The target was a putative kinase from Actinomycetes, possibly represented by a single domain.

Target sequence: MTRLLITRGLPASGKTTFARTLQPHVVRVNRDDLRRMLHGRRLYTDRAEAEVSLAQRAAVDALLGRGVSVIVDDTNLRDDAVRRWAATAARHGAGFEVHDFTDVPLEECIRRDAGRDEDDRVGADGIRRMHALYLAGPADGPGV

Starting nanobody (VHH), numbered sequentially along the chain: EVQLVESGGGLVQAGGSLRLSCVASGITLSGNILAWYRQPPGNERDWVATINGEVIGYADSVKGRFTVSRDNAKNTLYLQMNSLEPEDTATYYCWDFPEFIWGQGTLVTVSS

A model of the two together, with the target as the first chain:
């Protein structure tokens, strides 16, 4: 049975380590990789992010439509992200499962992130902001 | 029809070892992706380890202390847990792909 899996958690919480253990049988789609692939670096402008989202949705839809199981390896901290992926799975008759990494402590995520290569690093301030917006208060935030 | 049954949990002192088993019925595990998760009291279910053919991965918190393995002849997934810490206290579950089924869990309690 075709499955759509998503991860949910702060940067450096172990999401990608988990997602990579499922490859190649579950195809991994990741926004940071798309950012680098589409634009050569992580731009984060409104236009660039819209292009990343377009490519992400197209890839996930096409793969599920061919019966290929997919893991969306992203923070997915906003509730509307989870709801939208659940709806995508439902449109394809695919099973849907969330693999949650939000129990990894904030300070541990910051420590692990600091040990990353510069190109992968998010930075303590960014991680603290995500935590404050999404995990300390569950309401939608302005986005990161 | 398809079931995963965990066993081997119990009470152990910090520093001790346990081996958990997950026996499958209704499917053959040899081609599947298999994982261990754990749910600490009052918390979400956390990933522990995955075995996928030759690919093996561990959560940072257990790397070096836990070893996942399988015995295809016995249709069984194992988790060897060494150097146990009180923070390892949880109900441990096995999970498989492509069936997306969970076992009922086995409780591990690590006392200081």
């Amino acid at each position: 049975m075709t499955r759509l899996l998503i991860t949910r958690g702060l940067p450096a919480s172990g999401k990608t380590t988990f997602a990579r253990t499922l490859q190649p049988h579950v195809v991994r789609v990741n926004r940071d990789d798309l950012r680098r692939m589409l634009h050569g670096r992580r731009l984060y402008t409104d236009r660039a992010e819209a292009e990343v989202s377009l490519a992400q949705r197209a890839a996930v839809d096409a793969l599920l439509g061919r019966g290929v199981s997919v893991i969306v390896d992203d923070t997915n901290l906003r509730d509307d992200a989870v709801r939208r992926w659940a709806a995508t799975a439902a449109r394809h008759g695919a099973g849907f499962e969330v693999h949650d990494f939000t129990d990894v402590p904030l300070e541990e995520c910051i420590r692990r992130d600091a040990g990353r290569d510069e190109d992968d690093r998010v930075g303590a301030d960014g991680i603290r902001r995500m935590h404050a917006l999404y995990l300390a208060g569950p309401a939608d935030g302005p986005g990161v | 029809e398809v079931q995963l049954v965990e066993s081997g949990g119990g009470l152990v002192q910090a520093g001790g070892s346990l081996r958990l088993s997950c026996v499958a019925s209704g499917i053959t595990l040899s081609g599947n992706i298999l994982a261990w998760y754990r749910q600490p009291p009052g918390n979400e279910r956390d990933w522990v380890a995955t075995i996928n053919g030759e690919v093996i991965g561990y959560a940072d918190s257990v790397k070096g202390r836990f070893t996942v393995s399988r015995d295809n002849a016995k249709n069984t997934l194992y988790l060897q847990m060494n150097s146990l810490e009180p923070e390892d206290t949880a109900t441990y579950y096995c999970w498989d792909f492509p069936e997306f089924i969970w076992g009922q869990g086995t409780l591990v309690t690590v006392s200081s």

Each effect described here rests on a computed assessment of a predicted structure, and nothing was measured.

The substitution G57M, in the binder's CDR2, was predicted to weaken binding relative to the starting design. The glycine had only grazed target T21, and with methionine the nanobody could not be placed reliably. A long side chain may have lacked room so close to the target helix.

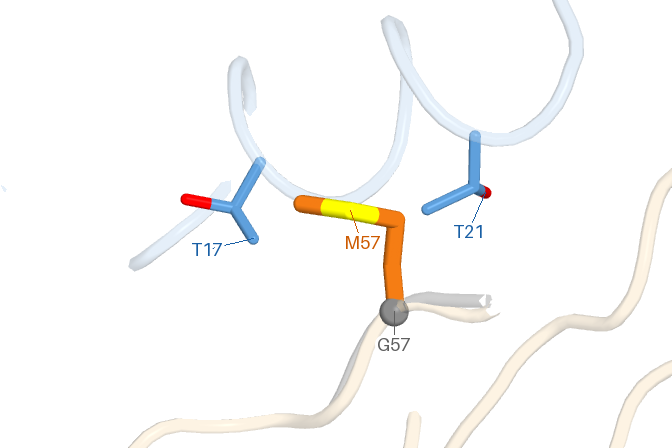
G57M laid onto the earlier pose near target T17 and T21, with the old side chain gray, the new one orange and target residues blue. Here and below, any dashes link polar atoms that lie close in one sampled model; the discussion ignores those that don't recur across predictions.

Predicted affinity fell when I33R, in CDR1, was combined with G57E. The binder's I33 had packed against target L22 and H25, whereas the mutant had no dependable pose. Arginine may have suited that partly hydrophobic patch poorly, but either new charge could have been responsible.

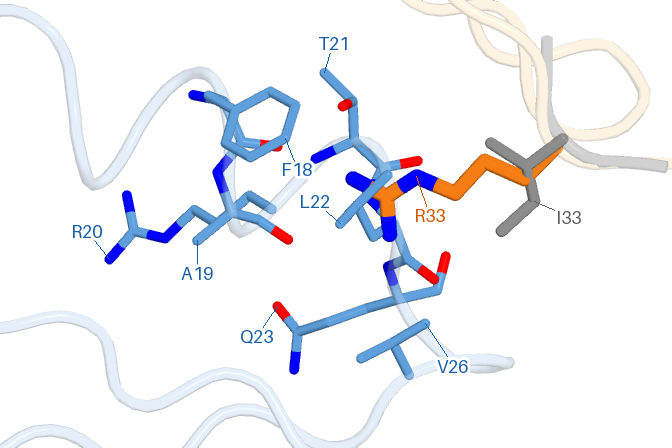
I33R overlaid on the earlier pose, with target residues including T21, L22, Q23 and V26.

With N52V, in CDR2, predicted binding was weaker. The asparagine had formed hydrogen bonds to the target backbone at T21 and Q23. The mutant's position was uncertain, but a valine side chain cannot make such bonds, which offered a likely explanation.

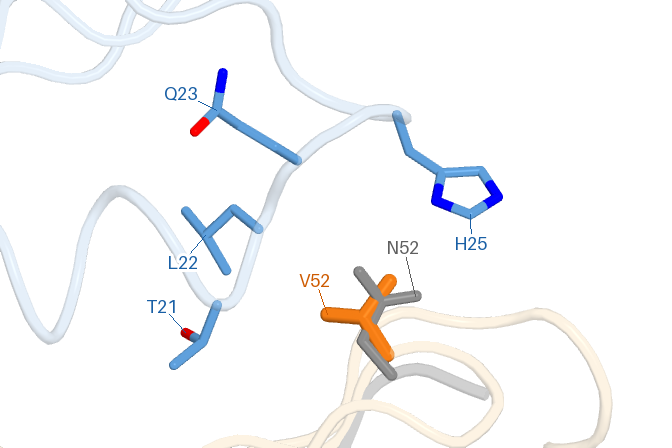
N52V superimposed on the earlier pose beside target T21, L22, Q23 and H25.

F97S, in CDR3, also lowered predicted affinity. The binder's phenylalanine had rested against target V26 and S69, and no convincing complex emerged without it. Serine was presumably too small and polar to replace that packing.

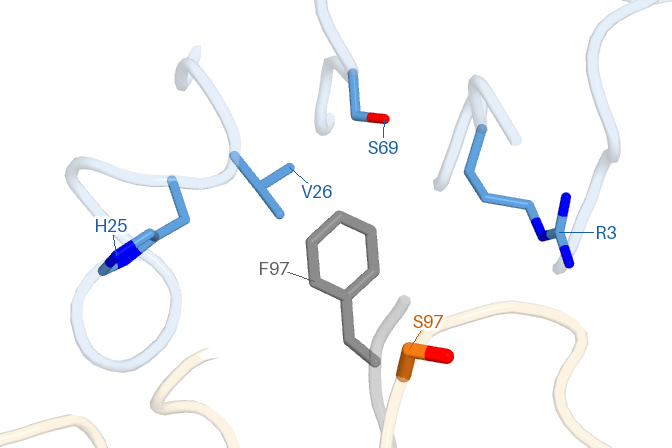
F97S laid onto the earlier pose near target R3, H25, V26 and S69.

The mutant N52Y was predicted to bind more weakly than the starting design, and its pose was unresolved. Tyrosine can form hydrogen bonds, but its hydroxyl sits at the end of a bulky ring, probably too far out to meet the target backbone at T21 and Q23 as asparagine had.

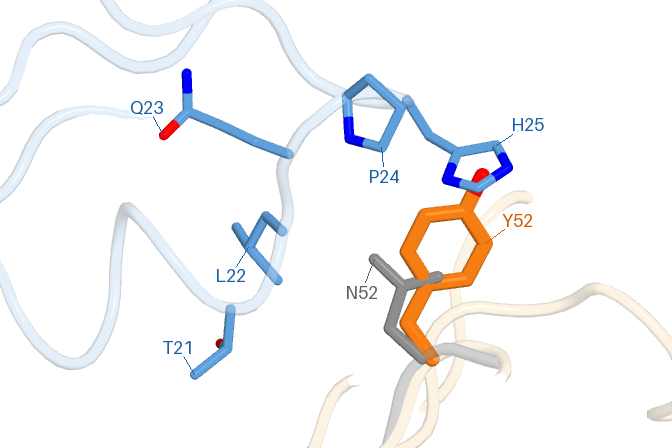
N52Y overlaid on the earlier pose alongside target T21 to H25.

Predicted affinity rose with E99Y, in CDR3, and this mutant became the running best. The glutamate had made a backbone hydrogen bond to target R3, whereas the tyrosine only brushed that residue. The contacts therefore did not explain the gain.

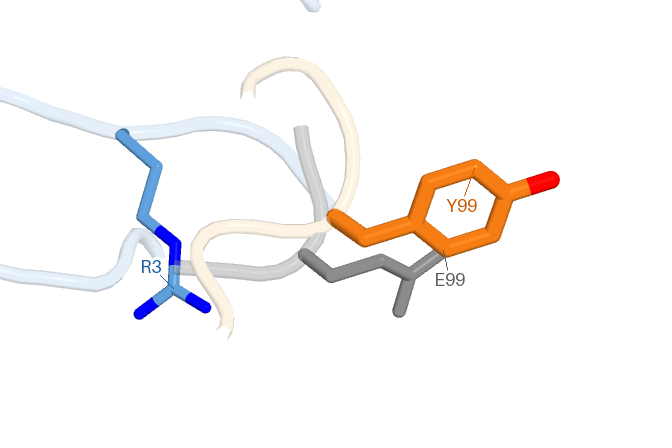
E99Y beside target R3.

Adding G57D and the CDR3 substitution P98Y to the running best made predicted binding much weaker. The binder's G57 and P98 had made only marginal contact with target T21 and M1, respectively, yet the mutant could not be positioned with confidence. Crowding at the former site or a change in loop shape on losing proline was plausible, but the two could not be separated.

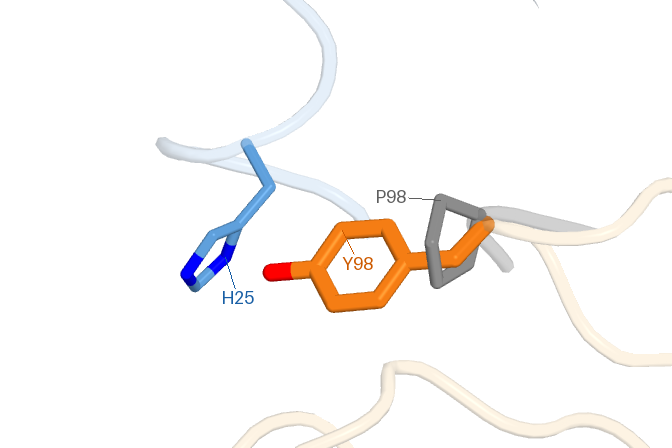
P98Y superimposed on the earlier pose near target H25.

N52T was predicted to weaken binding greatly, and no reliable pose was obtained. Threonine is polar, but it is shorter than asparagine and branches close to the main chain. The hydrogen bonds to the target backbone at T21 and Q23 thus appeared to need the reach and geometry of the amide.

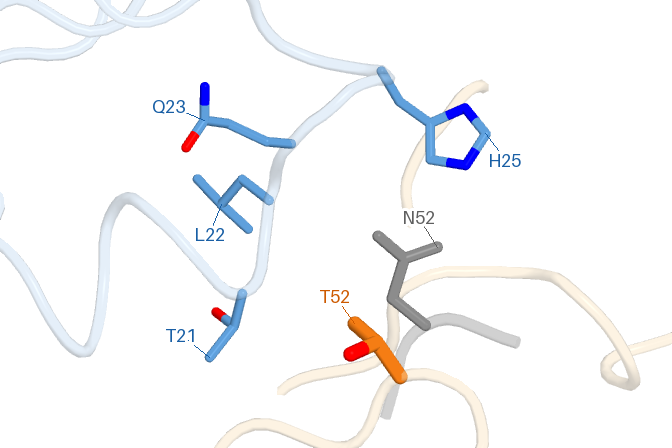
N52T with target T21, L22, Q23 and H25.

Predicted affinity fell sharply for the mutant carrying G57W and F97Y, whose placement remained doubtful. Tryptophan introduced great bulk where glycine had skimmed target T21, while tyrosine added a hydroxyl to the ring that had packed on target V26 and S69. Either could have disturbed the fit, although the result agreed with the loss seen for G57M alone.

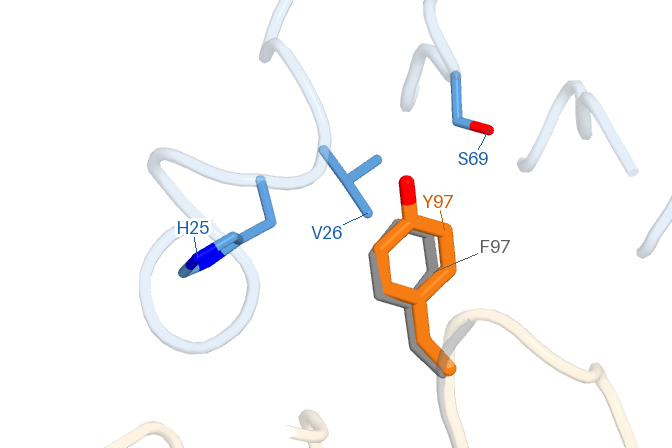
F97Y laid onto the earlier pose near target H25, V26 and S69.

Together, the CDR3 substitutions P98L and F100I left predicted binding essentially unchanged and were not retained. The binder's L98 made a backbone hydrogen bond to target R3, where proline had only grazed target M1. Its I100 kept the phenylalanine's packing on target R3 and E97 but lost that on L5. A gain and a loss may have cancelled, though neither substitution was examined alone.

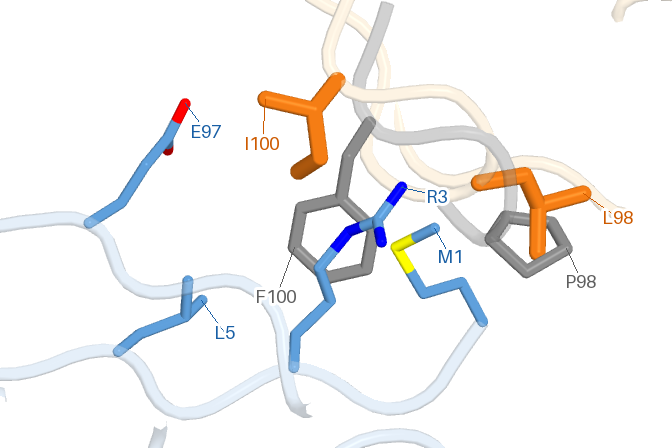
P98L and F100I with target M1, R3, L5 and E97.

I33H caused a large fall in predicted affinity. The isoleucine's packing on target L22 and H25 gave way to an uncertain pose. Histidine is flatter and more polar, so this result, consistent with the earlier mutant containing I33R, suggested that the site favored an aliphatic side chain.

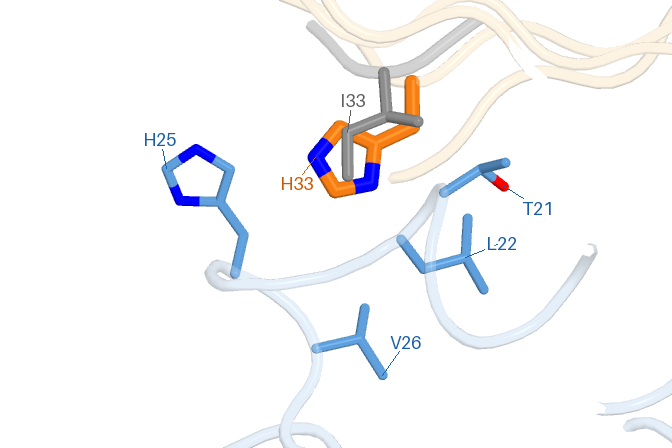
I33H with target T21, L22, H25 and V26.

L34N in CDR1 and I56T in CDR2 were jointly predicted to strengthen binding, and both joined E99Y in the running best. Neither position touched the target consistently before or after substitution, but the binder's P98 gained a backbone hydrogen bond to target R3. The effect was probably indirect, perhaps through the way the loops settled, and could not be assigned to either substitution.

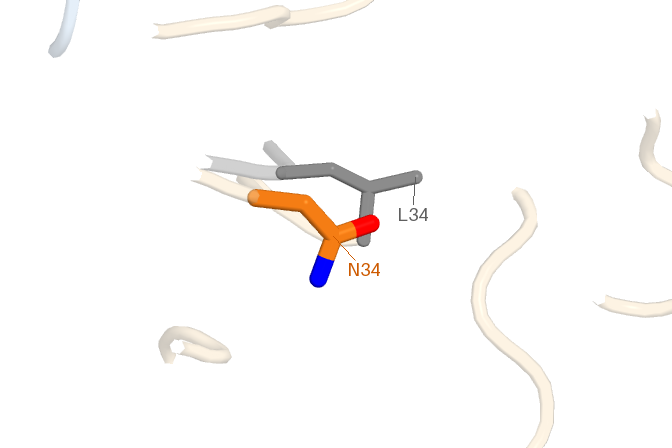
L34N, with no target residue close enough to be drawn.

Predicted binding was far weaker with N52K, and the complex could not be modelled with confidence. Lysine can donate hydrogen bonds, but its long, flexible, charged side chain was probably a poor replacement for a compact amide against the target backbone at T21 and Q23. Like valine, tyrosine and threonine, it pointed to a specific need for asparagine.

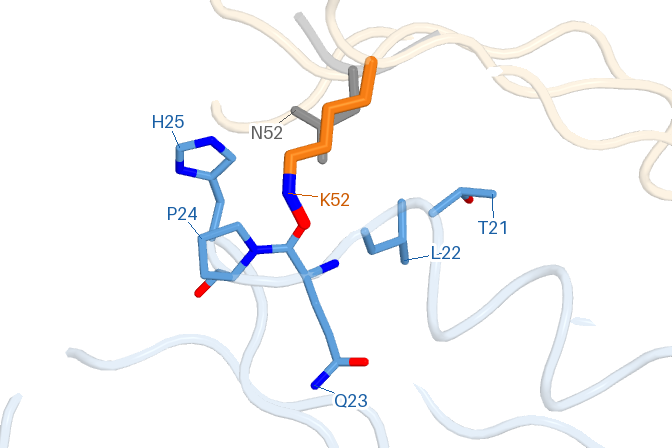
N52K alongside target T21 to H25.

F100L raised predicted affinity substantially and was carried into the running best. The phenylalanine had by then packed on target R3, L5, G95, F96 and E97, and leucine kept all of these except F96. The binder's framework W102 gained packing on target E97, while its E44 came near the like-charged target D100. The smaller side chain may have let the binder settle more closely against the target strands. Unlike isoleucine in the earlier double mutant, leucine also preserved contact with target L5, suggesting that shape mattered as well as size.

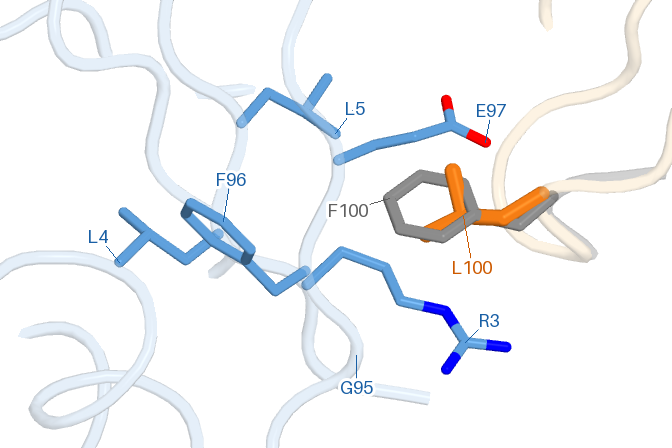
F100L against target R3 to L5 and G95 to E97.

With F97L, predicted affinity fell below that of the running best. The binder's phenylalanine had spanned target R3, L5, V26 and S69, whereas leucine reached only R3 and L5, and the binder's L100 lost its own contact with target L5. Together with F97S, this suggested that the full ring was needed to fill the site and perhaps to support neighbouring packing.

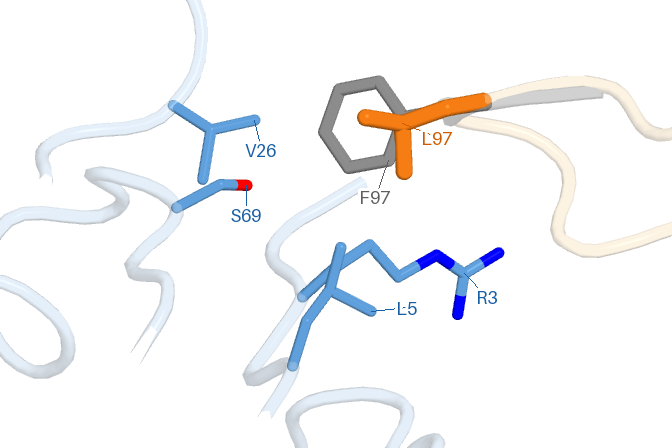
F97L with target R3, L5, V26 and S69.

The best design overall carried L34N, I56T, E99Y and F100L. It had a confidently modelled interface and far stronger predicted binding than the starting nanobody.

Final sequence: EVQLVESGGGLVQAGGSLRLSCVASGITLSGNINAWYRQPPGNERDWVATINGEVTGYADSVKGRFTVSRDNAKNTLYLQMNSLEPEDTATYYCWDFPYLIWGQGTLVTVSS

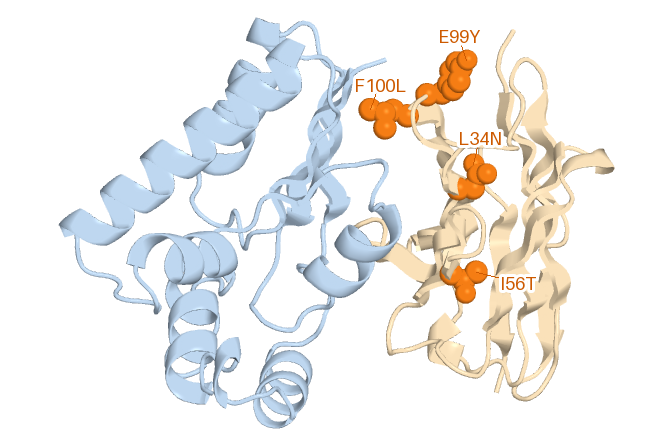
The whole final complex, with the target pale blue, the binder pale orange and side chains that differ from the start shown as orange spheres.

Much of the modelled interface rested on binder residues that were never varied. W47 packed on target T17, F18, T21 and F101, while W95 packed on target L5, L22 and H99 and hydrogen-bonded to E97. The binder's Y37, T50 and W102 hydrogen-bonded to target H99, T21 and E97, respectively, and its D60 formed a salt bridge with target R112. Whether the binder's acidic E44 and D46 carried a cost beside target D100 and D103 remained untested.

Among the varied binder positions, the predictions favored aliphatic isoleucine at 33 against target L22 and H25, and asparagine at 52 to pair with the target backbone at T21 and Q23. In CDR3 they favored phenylalanine at 97, bridging target R3, L5, V26 and S69, and leucine at 100 against the target strands. Tyrosine at 99 and the pairing of N34 with T56 were also preferred, for less evident reasons. The predictions argued against a more polar residue at binder position 33, any tested replacement at 52, a smaller side chain at 97, and added bulk in place of glycine at 57.